Mutating a nanobody against Flammeovirga arsenate reductase

A tryptophan in a surface loop marks this site on arsenate reductase from Flammeovirga. Nearby, helices and loops present a mixture of hydrophobic and charged side chains. The binder was a nanobody, and all structures and binding outcomes described here were computed, not measured.

The target sequence was: MSHLKLNHPIVIYDSNAPNQQFFINDLRRKNHLIREIEINVCPVSEGHLIHIMENINLKPTRALINTNSPWYRCFAEDLHEMSPFVLIRTLRDFPSLLKTPIVILENDIFIDPSLEDLSQSHEEEEQVLV

The starting nanobody was: QVQLQESGGGLVQAGGSLRLSCAASGNINRLYHAGWYRQAPGKEREFVASINLYGFTRYADSVKGRFTISRDNAKNTVYLQMNSLKPEDTAVYYCAVITPVPGNSLYPDDYWGQGTQVTVSS

Predicted starting complex, target first:
């Protein structure tokens, strides 16, 4: 017996990055139930940032930092010394420092995935549930 | 619209001390990052010290333990306390700050002072 779950991905993205605009447009066409968080409208919540940090296997500074941010040079050499609390504050104060896109699914979190990465993962989850 | 004024340079004997100041004025919000750089004749400009918005400091290896960077947020001023000065510290010292573009806080802008001469005699 299989259970069909509605999967409401949370997608955190930067609308000022053209590749991410293509990314979110493609996801919208494929799944009308995505929950979008656009970093230029408001910062990602502390709750979401904590959830992401608890569920990835890399140090948060390495996995979550956008080195192309115009603010990176202000913090670059200090990021590895920041406590989790200071890092969360920094990512909320300077949203462009957060590496995007981030896709949060029920059982996985993707940092800067390709659309192909998501399609393959989604297909594997469907096979397991069948 | 942001202007930086360095002061406190001069001539000092080896082993002496100087305190540099960098006062930022004009249409300025906060100093998100501030630093001191130096350039000796015939050499490239080199990093000396920096302090970020949250108070994290960094120092070039050549000055660690002798120099201390600090800031006064109320005066938008950055300081460099230089102790145990050596002849090789002789250079023009430049202040550089990063602050949000006036009217558009999503983007940083960089400002440099005109420099102040530090000369350390043997």
């Amino acid at each position: 017996m299989s259970h069909l779950k509605l999967n409401h991905p949370i997608v955190i993205y930067d609308s000022n990055a053209p590749n991410q605009q293509f990314f979110i447009n493609d996801l919208r066409r494929k799944n009308h139930l995505i929950r979008e968080i656009e970093i230029n409208v408001c910062p990602v919540s502390e709750g979401h940032l904590i959830h992401i940090m608890e569920n990835i296997n890399l140090k948060p500074t390495r996995a979550l930092i956008n080195t192309n941010s115009p603010w990176y040079r202000c913090f670059a050499e200090d990021l590895h010394e920041m406590s989790p609390f200071v890092l969360i504050r920094t990512l909320r104060d300077f949203p462009s420092l957060l590496k995007t896109p981030i896709v949060i699914l029920e059982n996985d979190i993707f940092i800067d995935p390709s659309l192909e990465d998501l399609s393959q993962s989604h297909e594997e989850e469907e096979q397991v549930l069948v | 619209q942001v202007q930086l004024q360095e002061s406190g340079g001069g001539l000092v004997q080896a082993g002496g001390s100087l305190r540099l100041s960098c006062a930022a004025s004009g249409n300025i919000n906060r100093l998100y990052h501030a630093g001191w750089y130096r350039q000796a004749p015939g050499k490239e400009r080199e990093f000396v010290a920096s302090i970020n918005l949250y108070g994290f400091t960094r120092y070039a290896d050549s000055v660690k333990g002798r120099f201390t960077i600090s800031r006064d947020n109320a005066k938008n001023t950055v300081y460099l306390q230089m102790n145990s000065l050596k002849p090789e510290d002789t250079a023009v010292y430049y202040c550089a700050v990063i602050t949000p573009v006036p009217g558009n806080s999503l983007y940083p802008d960089d400002y440099w002072g005109q420099g102040t001469q530090v000369t350390v005699s043997s």

Residues are numbered sequentially along each chain, not by an antibody scheme. In the starting model, the binder's CDR1 and CDR3 loops met the target around Trp71 and Cys74, while CDR2 covered residues from Phe75 to Phe94. This design served as the first lead.

In the first round, predicted binding with Arg58Leu and Pro108Trp worsened sharply. The binder's Arg58, in CDR2, had formed a salt bridge with target Glu77, and Pro108, in CDR3, had rested against target Pro70 and Trp71. The variant could not be placed reliably on the target. Lost charge or added bulk could have been responsible, and neither mutation was kept.

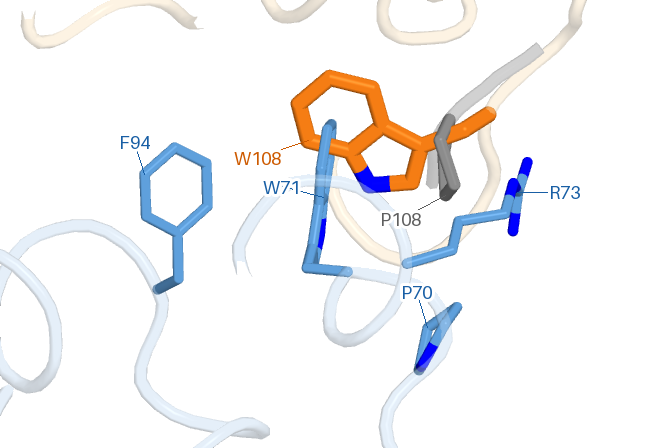
Pro108Trp is laid onto the earlier pose, with the old side chain gray, the new one orange, and target Pro70, Trp71, Arg73 and Phe94 blue. Only one of the repeated predictions is pictured each time, with dashes for its possible hydrogen bonds; the text counts only contacts that most of the models share.

Tyr54Asn rendered the binder far less potent in the prediction. This CDR2 tyrosine had lain against target Phe75, Arg89 and Thr90 while hydrogen bonding to Asp93. Asparagine can also form hydrogen bonds, but it probably lacked the reach and broad surface of the ring, and no dependable complex emerged.

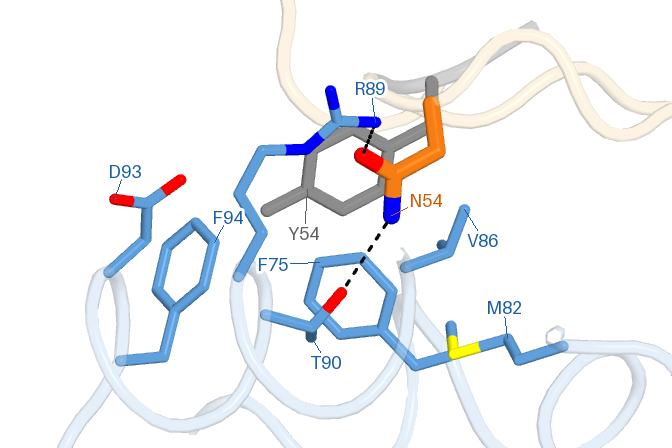
Tyr54Asn is shown among target Phe75, Arg89, Thr90 and Asp93.

When Tyr54Asn and Pro108Phe were introduced together into the current lead, modelled binding declined steeply, leaving the pose uncertain. An aromatic ring in place of the proline beside target Trp71 did not make up for the missing tyrosine. Since Tyr54Asn was damaging alone, the round said little about Pro108Phe.

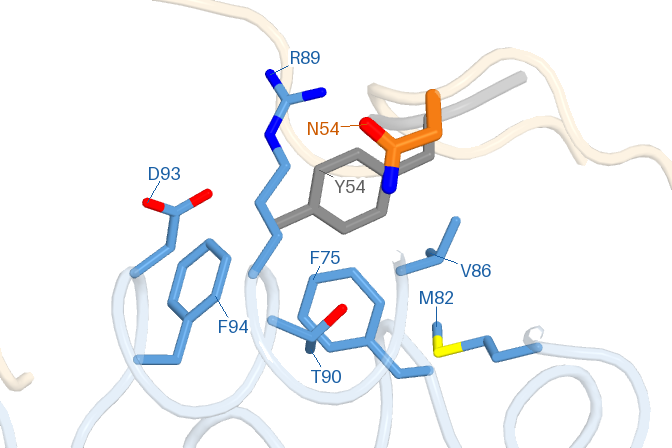
Tyr54Asn is overlaid on the earlier pose near target Phe75, Val86, Arg89 and Asp93.

In silico, the affinity of the variant carrying Tyr107Val and Asp110Tyr fell far below that of the current lead. In CDR3, Tyr107 had only grazed target Trp71, whereas Asp110 had formed a salt bridge with Arg73. Losing that pairing or accommodating a large ring may have mattered, but with no trustworthy structure and both positions changed, the cause remained open.

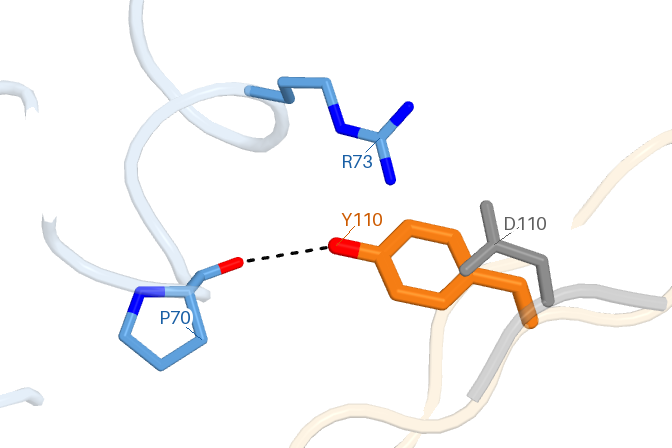
Asp110Tyr appears beside target Pro70 and Arg73.

In the variant with Pro108Leu and Asp110Glu, the binder's predicted hold on the target was much weaker. Glutamate kept the charge that had paired with target Arg73 but carried it on a longer chain, while leucine removed the rigid ring beside Pro70 and Trp71. Either might have disturbed the fit of CDR3, and no clear binding mode was found.

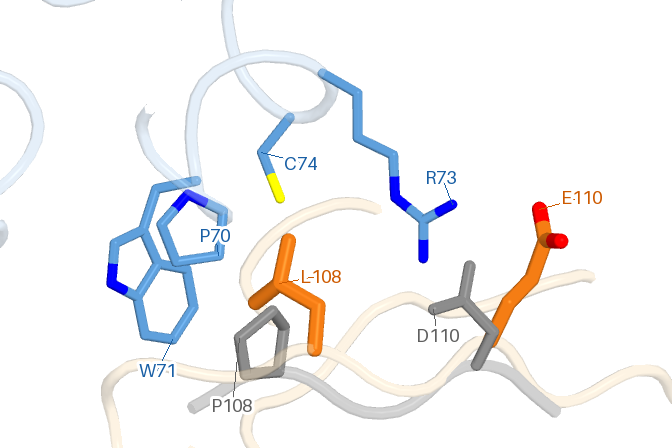
Pro108Leu and Asp110Glu are drawn with target Pro70, Trp71, Arg73 and Cys74.

Computed binding with Ser105Thr held about level. Both serine and threonine merely brushed target Trp71 from this CDR3 position, so the extra methyl group apparently had little to gain or disrupt. The serine stayed.

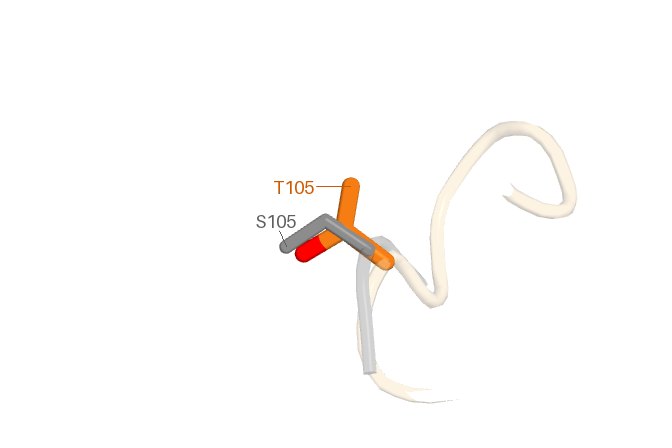
Ser105Thr is shown with no target residue near enough to draw.

Together, Tyr54Asn and Phe56Leu made the nanobody a far weaker predicted binder, with no settled pose. Phe56, in CDR2, had spread across target Asp78, Glu81, Met82 and Val86. Leucine offers a smaller hydrophobic surface, but the tyrosine mutation was sufficient to account for the decline.

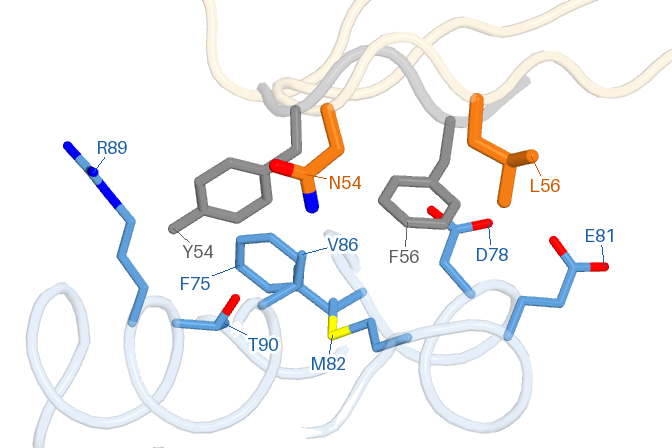
Tyr54Asn and Phe56Leu appear with target Phe75, Asp78, Glu81, Met82, Val86 and Arg89.

When Phe56Lys and Arg58Ile entered the current lead, expected binding dropped greatly. Lysine might seem suited to target Asp78 and Glu81, but it sacrificed the ring that had covered Met82 and Val86, and isoleucine could not pair with Glu77. The variant had no reliable placement, and these effects could not be separated.

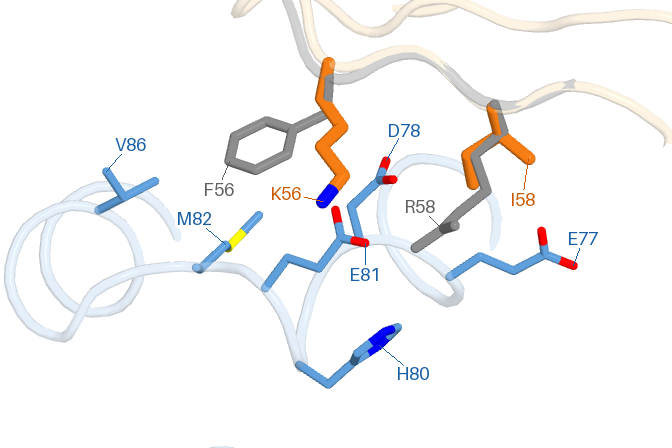
Phe56Lys and Arg58Ile are superimposed on the earlier pose beside target Glu77, Asp78, Glu81, Met82 and Val86.

The computed affinity of the Arg58Lys variant declined relative to the current lead. Lysine still lay against target Glu77, but the salt bridge was gone. Positive charge alone thus seemed insufficient, and the pairing probably depended on arginine's longer reach and forked guanidinium group. The starting design remained the lead.

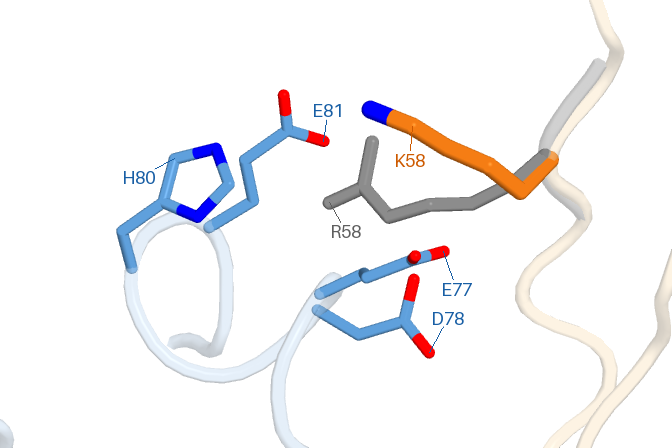
Arg58Lys is shown near target Glu77, Asp78, His80 and Glu81.

With Tyr32Ala and Asp110Gly, the binder's modelled hold was stronger, and this variant became the current lead. Alanine in CDR1 kept the tyrosine's contacts with target Trp71 and Phe94, while glycine gave up the salt bridge to Arg73. Elsewhere, binder Arg30 gained a hydrogen bond to the backbone of target Asp93 and contact with Phe94, and binder Tyr107 settled against target Pro70. Removing a bulky ring may have let the loops seat more closely, although this round alone could not credit either mutation.

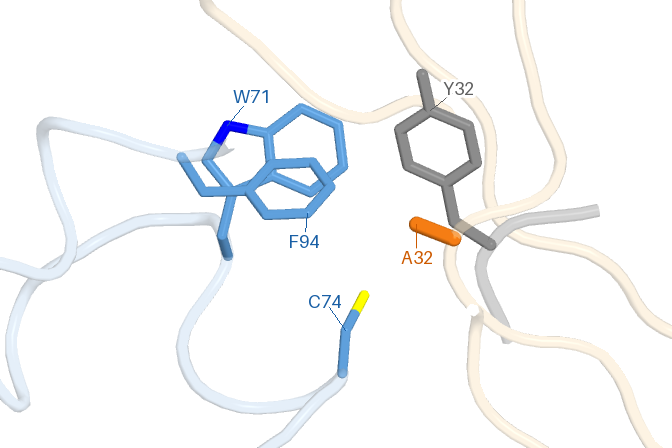
Tyr32Ala is drawn with target Trp71, Cys74 and Phe94.

Predicted binding with His33Phe was essentially unchanged. Either ring at this CDR1 position rested on target Cys74, suggesting that histidine's polar atoms were not essential. The contact between binder Tyr107 and target Pro70 disappeared at no evident cost, and the mutation was not carried forward.

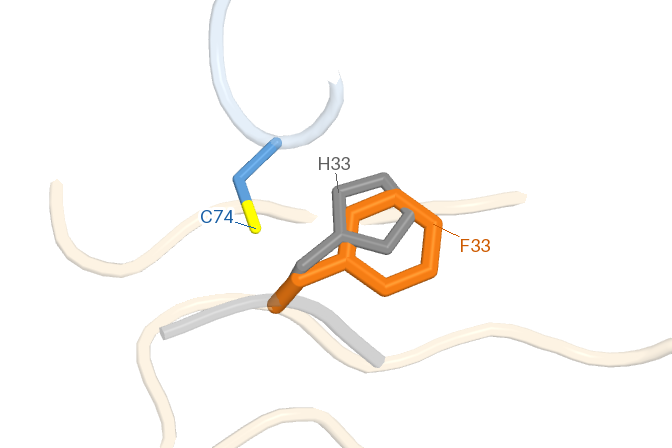
His33Phe appears next to target Cys74.

Leu53Phe left the binder much less potent in the model. This CDR2 leucine had packed against target Phe94, whereas phenylalanine lost that contact and only skimmed Phe75 and Asp93. Both side chains are hydrophobic, so the difficulty was probably shape, with a rigid ring unable to sit where the smaller branched chain had.

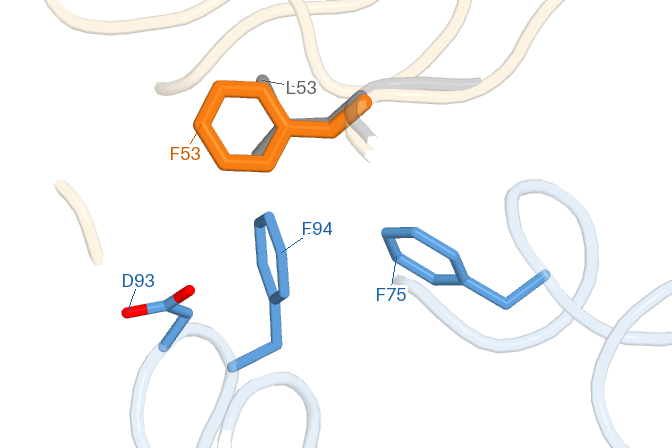
Leu53Phe is shown among target Phe75, Asp93 and Phe94.

When Pro100Leu and Pro108Leu were introduced into the current lead, computed binding declined severely. Both CDR3 prolines had lain against target Trp71, and without them no convincing complex formed. Proline stacks well on aromatic rings and restrains the backbone, so packing or loop shape may have suffered, though neither position was tested alone.

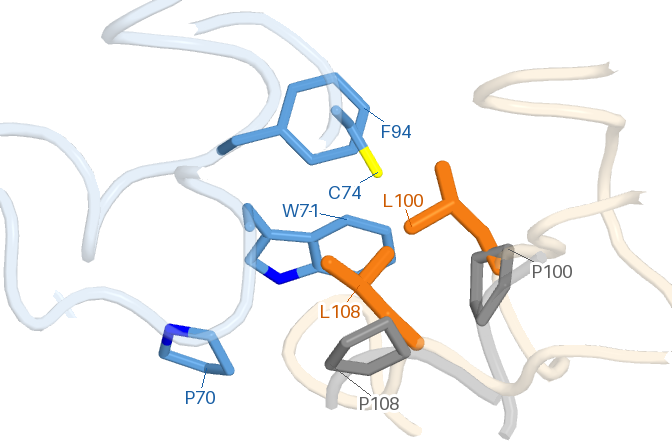
Pro100Leu and Pro108Leu are laid onto the earlier pose with target Pro70, Trp71, Cys74 and Phe94.

In silico, the Gly110Asp variant's affinity improved over the current lead, and the mutation was kept. Glycine had made no lasting contact, whereas the restored aspartate again formed a salt bridge with target Arg73. The earlier gain could now be assigned to Tyr32Ala, which had outweighed the cost of the accompanying glycine.

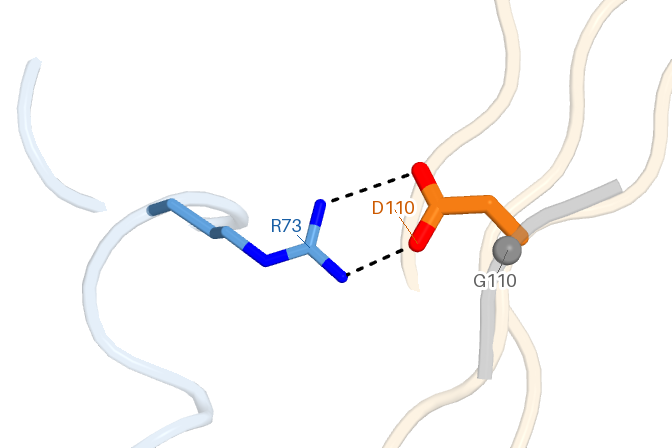
Gly110Asp is drawn beside target Arg73.

In the Arg58Leu variant, the binder's predicted hold was far weaker, and the lead stayed as it was. Leucine could not maintain the salt bridge to target Glu77, and the pose became unreliable. Together with the milder decline for lysine, this suggested that both the charge and the geometry of arginine mattered.

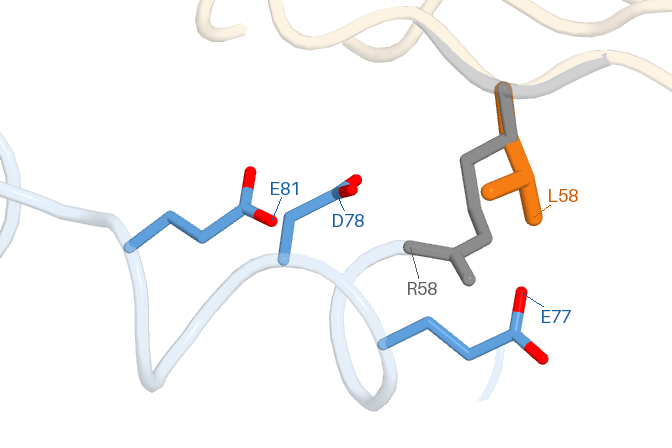
Arg58Leu is overlaid on the earlier pose near target Glu77, Asp78 and Glu81.

The best design overall was: QVQLQESGGGLVQAGGSLRLSCAASGNINRLAHAGWYRQAPGKEREFVASINLYGFTRYADSVKGRFTISRDNAKNTVYLQMNSLKPEDTAVYYCAVITPVPGNSLYPDDYWGQGTQVTVSS

It differed from the start only by Tyr32Ala, yet its predicted binding was far better and its interface was modelled with confidence. The original contacts remained, and binder Tyr54 also reached target Val86. Binder Arg30 now engaged target Asp93 through packing, a salt bridge and a hydrogen bond to its backbone.

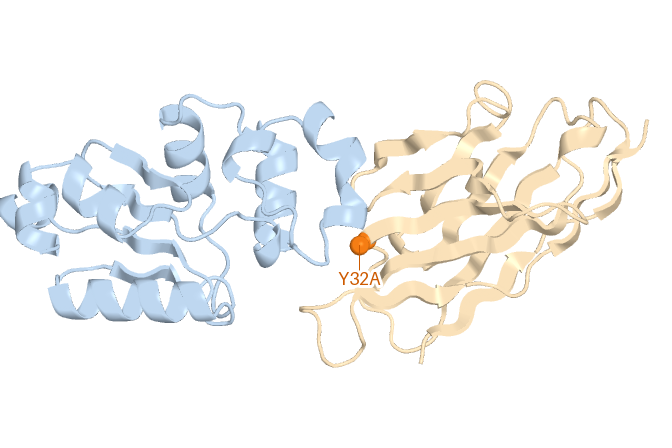
The final complex shows the target in pale blue and the binder in pale orange, with the side chain changed by Tyr32Ala as orange spheres.

For this target, the predictions favored a small side chain, alanine, at binder position 32 against target Trp71 and Phe94, with binder Arg30 reaching Asp93. In CDR2 they favored leucine at 53, tyrosine at 54 and arginine at 58 opposite target Glu77, and in CDR3 an aspartate at 110 opposite target Arg73. The binder's Phe56, Pro100 and Pro108 also appeared worth keeping, though that evidence came only from combined mutations. Positions 33 and 105 tolerated similar side chains without benefit. The changes to avoid were a bulky ring at 32 or 53, a short polar residue at 54, and replacements that broke the salt bridges to target Glu77 or Arg73.